Designing a minibinder against a putative pentatricopeptide protein

The target is a putative pentatricopeptide protein from the IRL clade, and the sequence used here may be just one domain of it.

Target sequence: MVMSYKVQFLSSNWIIIAKGFKLDHVSYRTLINELCKTGETRAALQVLRKIERILVKPNVLMYTTIIDSLCKDKLVIDAYDLYSEMIKKISPDVVTYNTLVHGFCIAGQLKEAIGFIDHTLLKT

The site is mostly helical. It runs from the target's Met3 through Trp14 to a loop containing Phe21, then continues past Tyr28, Glu34 and Glu40 to the region around Lys50. The binder is a helical miniprotein of 94 residues.

Starting binder sequence: SSPKRILKIILRLMRRLFKIRKAKLAAAKAAGNPGEVAKLLGGLSEEDKEKLEKMAETVGSPEENFDEAEKIAEEHPEYVEVLLQFLIDAILPN

Every structure and binding effect described here is a computational prediction, not a measurement. Each trial makes mutations in the parent, meaning the best binder so far, and is compared with it.

What does R5M, in the binder's first helix, do? It is predicted to diminish binding. Arg5 forms a salt bridge with the target's Glu40, whereas methionine only grazes Thr38 and Glu40. An uncharged side chain cannot pair with the carboxylate, which probably explains the loss. The parent keeps arginine.

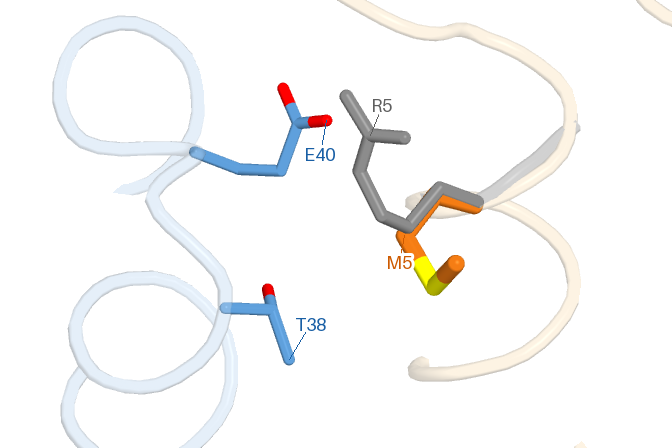
R5M beside the target's Thr38 and Glu40, with the old side chain in gray, the new one in orange and target residues in blue. Only one of the repeated predictions is pictured each time, with dashes for its possible hydrogen bonds; a bond that most other predictions lack is treated as absent in the text.

How do I72L in helix 4 and L87A in helix 5 fare together? The modelled interaction is about as strong as before. Ile72 rests against the target's Met3, Lys6 and Val7, which leucine meets only lightly. Ala87 still reaches the target's Trp14, and the binder's Leu11 and Met14 now touch that ring too, perhaps compensating for the smaller side chain. Neither mutation is kept.

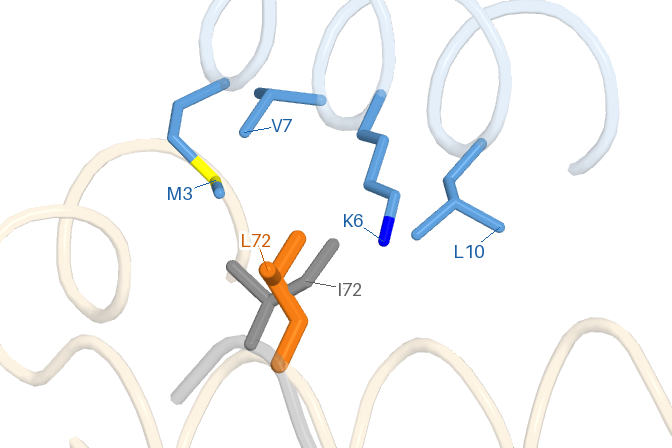
I72L with the target's Met3, Lys6, Val7 and Leu10.

What happens with M14K in helix 1 and L92W in the C-terminal loop? The pair is predicted to destabilize the complex severely. In the parent, Met14 lies against the target's Phe21, and Leu92 against Tyr28, Val47 and Lys50. The mutant cannot be placed reliably, so its contacts are unknown. A charge at a nonpolar contact or an oversized ring could be responsible, and both mutations are dropped.

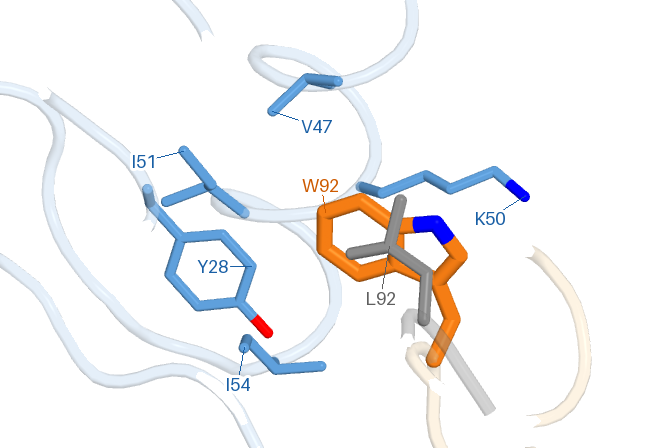
L92W with the target's Tyr28, Val47, Lys50, Ile51 and Ile54.

What is the effect of R12H, in helix 1? The modelled interaction gets weaker. Arg12 makes a salt bridge with the target's Glu34, while the shorter, mostly neutral histidine finds no lasting partner. Lost reach and charge may contribute, though a single model cannot establish that the bridge is the cause. Arginine stays.

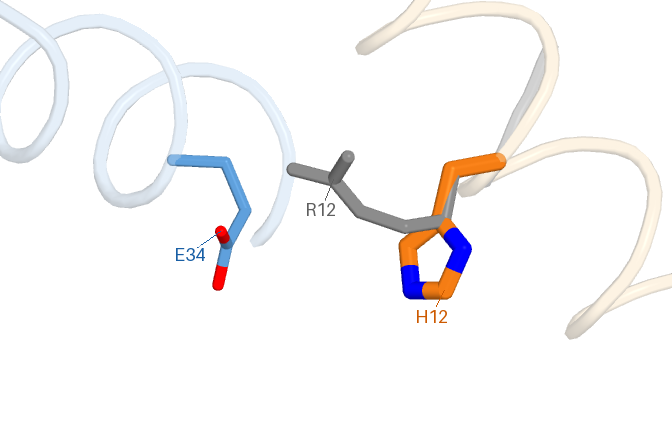
R12H and the target's Glu34.

What comes of combining I9G in helix 1 with L92K? Binding is predicted to diminish sharply, and no dependable bound structure emerges. Glycine removes the side chain that Ile9 sets against the target's Glu34, Leu35 and Thr38, and it tends to loosen helices. Lysine brings a positive charge to a largely nonpolar patch beside the target's Lys50. Either could do the damage, and the parent is unchanged.

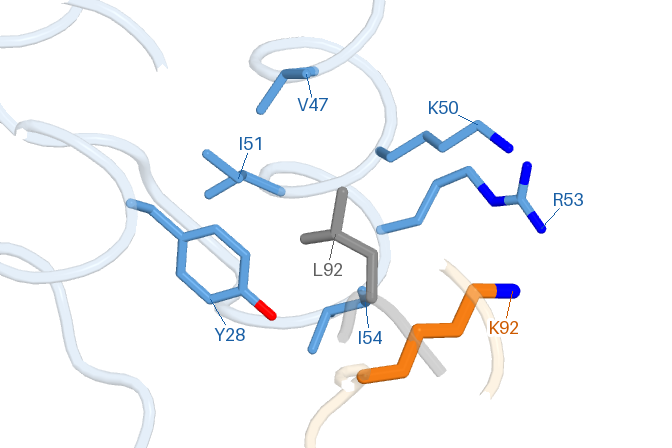
L92K with the target's Tyr28, Val47, Lys50 and Arg53.

How does the binder respond to F18Y in helix 1 together with L92F? These mutations are predicted to stabilize the complex. Tyr18 leans on the target's Phe21 as phenylalanine did, and Phe92 keeps leucine's partners, Tyr28, Val47 and Lys50. A broader aromatic face may fill that patch better, but the contacts do not reveal the source of the gain, and neither mutation is tested alone. Both enter the new parent.

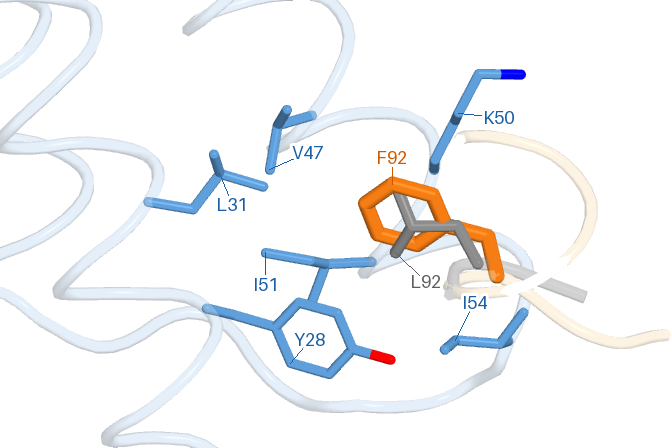
L92F among the target's Tyr28, Leu31, Val47 and Lys50.

What does M55Q do in helix 3? Predicted binding hardly changes. Met55 contacts the target's Asn13 and Ile17. Glutamine gives up Ile17 but adds a hydrogen bond to Asn13, so a polar contact may offset a nonpolar one. The parent retains methionine.

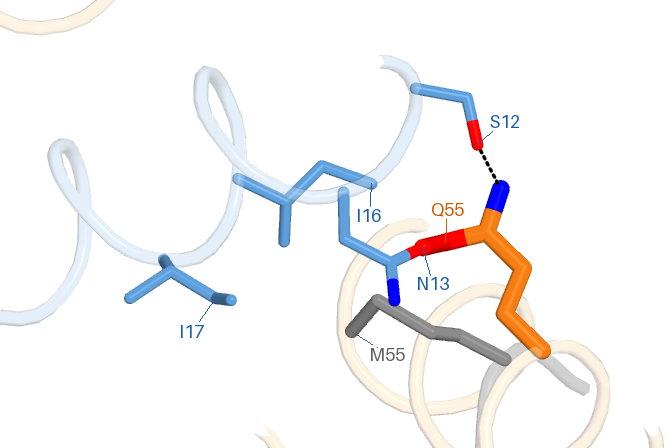
M55Q near the target's Asn13, Ile16 and Ile17.

How does F66L, in helix 4, compare with the parent? The modelled interaction holds roughly steady. Phe66 sits against the target's Trp14 and Ile17, while leucine merely brushes Trp14. The binder's Arg21 and Asn65 gain hydrogen bonds to the target's backbone, which may compensate. The Arg12 salt bridge to the target's Glu34 also disappears at no net cost, so its loss may not fully explain the R12H result. F66L is not adopted.

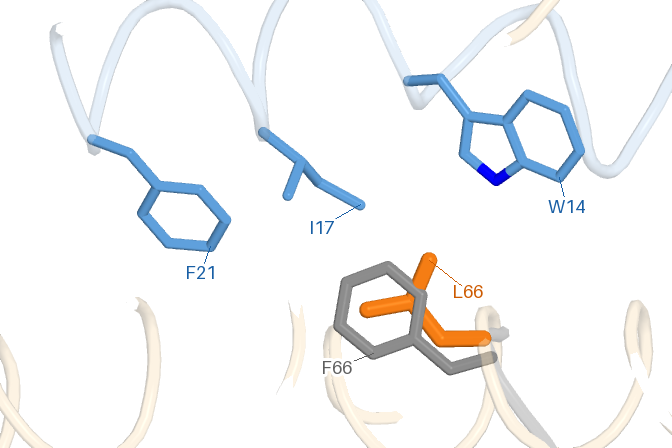
F66L with the target's Trp14, Ile17 and Phe21.

What about M55T? It is predicted to leave the stability of the complex much the same. Threonine touches the target's Asn13 but loses Ile17, and it lacks the hydrogen bond that glutamine made. The simpler inference from both mutations is that this position's contact with Ile17 contributes little. Met55 remains.

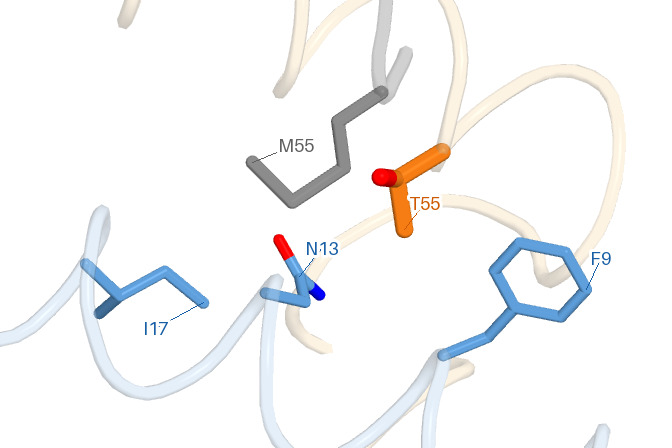
M55T with the target's Phe9, Asn13 and Ile17.

What follows from R21P in helix 1 plus F92M? The modelled interaction gets far weaker, leaving no trustworthy arrangement of the chains. The binder's Arg21 touches the target's Gly20 and Phe21 and hydrogen bonds to the Gly20 backbone. Proline cannot donate that bond and may bend the helix, while methionine removes the ring that meets the target's Tyr28, Val47 and Lys50. The effects cannot be separated, and both mutations are discarded.

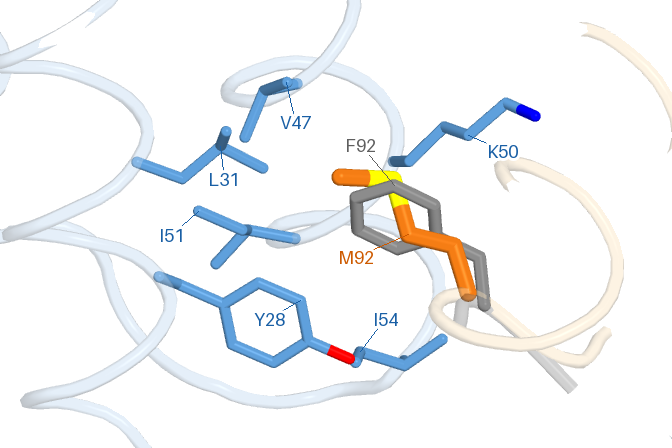
F92M among the target's Tyr28, Leu31, Val47 and Lys50.

What does Y79S do in helix 5? It has little effect on predicted binding. Tyr79 covers the target's Met3, Ser4 and Val7, whereas serine makes only glancing contact with Met3 and Val7. Since so large a ring can go without a clear penalty, this end of the site probably supplies little of the grip. The parent keeps tyrosine.

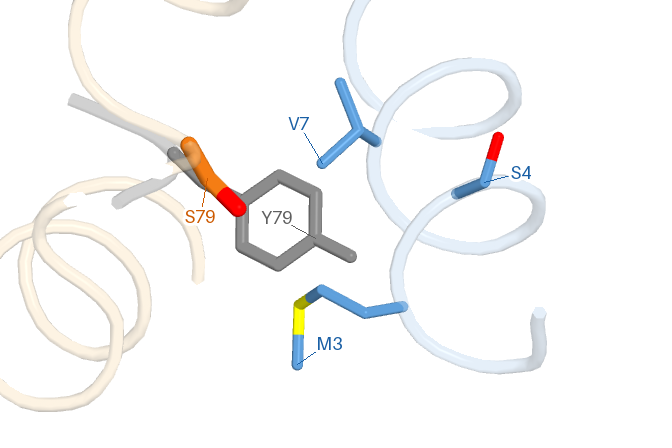
Y79S beside the target's Met3, Ser4 and Val7.

How do I6F and I9R, both in helix 1, work out? They are predicted to destabilize the complex greatly, and the binder's position becomes uncertain. Ile6 fits against the target's Leu35, Glu40 and Ala43, with Ile9 alongside on Glu34, Leu35 and Thr38. Despite the nearby acids, this surface may need compact nonpolar side chains over Leu35. The ring could crowd it or the arginine could bury a charge. Both isoleucines stay.

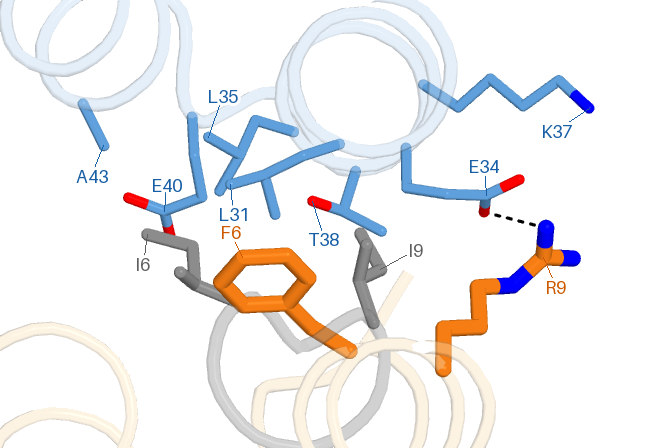
I6F and I9R with the target's Glu34, Leu35, Thr38, Glu40 and Ala43.

What is the result of R5H with M55L? The combination is predicted to diminish binding. His5 still touches the target's Thr38, but a hydrogen bond replaces the salt bridge to Glu40. Leu55 keeps the target's Asn13 and exchanges Ile17 for Phe9. Because R5M is costly and other mutations at position 55 are neutral, the lost charge is the likelier cause, though this trial does not isolate it. Neither mutation is carried forward.

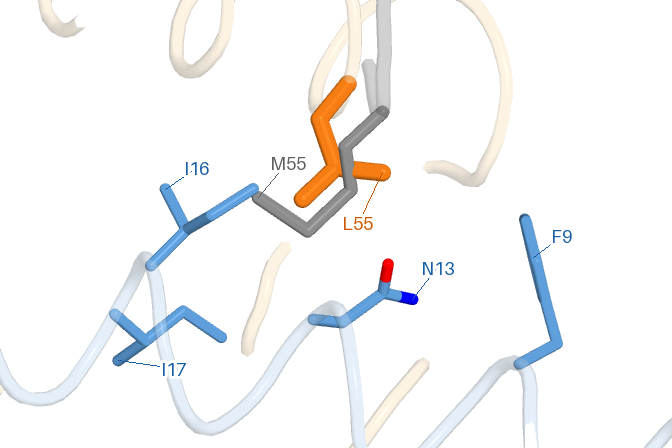
M55L with the target's Phe9, Asn13, Ile16 and Ile17.

What does L44I do in the loop before helix 3? The modelled interaction is essentially unchanged. Leu44 contacts the target's Lys19 and Gly20, and isoleucine keeps only Gly20. The precise branching of this side chain seems unimportant, and the parent retains leucine.

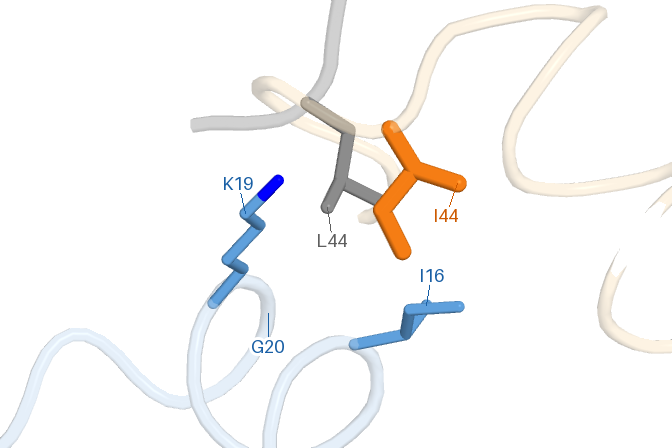
L44I near the target's Ile16, Lys19 and Gly20.

What happens when R16K in helix 1 accompanies F66L? Predicted binding stays about level. Arg16 only skims the target's Thr30, and lysine has no persistent contact, so there is little to lose. Leu66 meets the target's Trp14 but not Ile17, and the Arg12 salt bridge again goes missing. This agrees with F66L alone and suggests that R16K is tolerated. The parent stands.

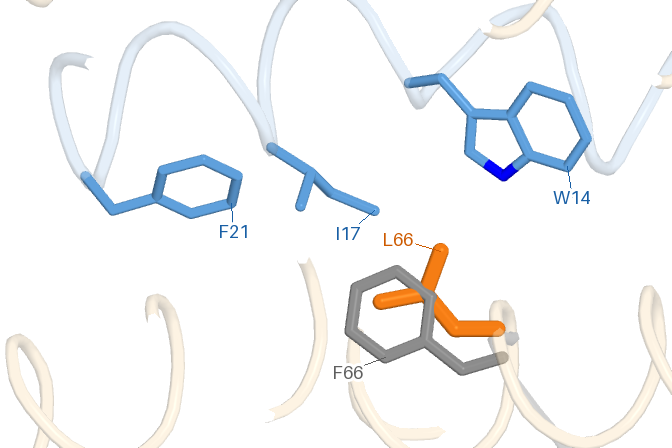
F66L with the target's Trp14, Ile17 and Phe21.

How does N65Q, in helix 4, fare? It is predicted to boost binding. In the parent, Asn65 touches the target's Leu10 and hydrogen bonds to Asn13. Glutamine lies along both residues and hydrogen bonds to Trp14 instead, so its extra methylene plausibly brings the amide to a better partner. The binder's Lys39 also gains a backbone hydrogen bond to the target's Lys22, while its Glu68 and Ile72 lose some packing, so the benefit may not be purely local. N65Q is kept.

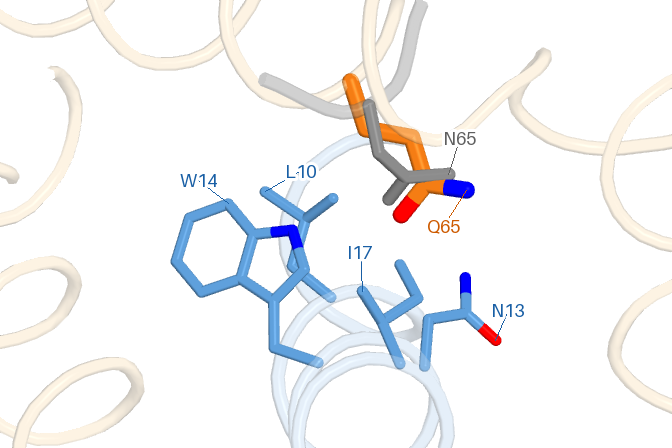
N65Q with the target's Leu10, Asn13, Trp14 and Ile17.

The best design overall carries F18Y, N65Q and L92F. It is predicted to bind far more strongly than the starting design, and its interface is modelled with confidence.

Final binder sequence: SSPKRILKIILRLMRRLYKIRKAKLAAAKAAGNPGEVAKLLGGLSEEDKEKLEKMAETVGSPEEQFDEAEKIAEEHPEYVEVLLQFLIDAIFPN

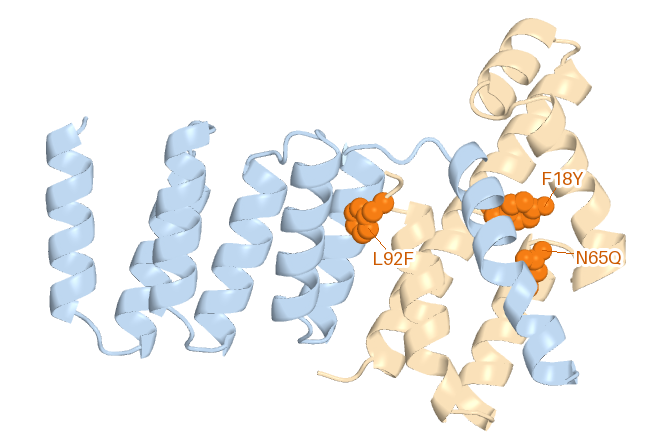
The final complex, with the target in pale blue, the binder in pale orange and the side chains changed by F18Y, N65Q and L92F as orange spheres.

The predictions favor a binder that surrounds the target's Trp14 with nonpolar side chains, here including Leu83, Phe86 and Ala90, and offers it a hydrogen bond from glutamine at position 65. They favor arginine at binder position 5, opposite the target's Glu40, and arginine over histidine at 12, although its salt bridge appears dispensable. With less certainty, because the evidence comes from paired mutations, they favor isoleucines at 6 and 9 over the target's Leu35, Met14 and Tyr18 against its Phe21, and Phe92 against its Tyr28, Val47 and Lys50.

Binder positions 16, 44, 55, 66, 72, 79 and 87 tolerate the changes tried, apart from M55L, whose own effect is unresolved. The predictions argue against removing the charge at position 5. They also warn against combinations that put charge or much more bulk into the nonpolar contacts, or glycine or proline into the first helix.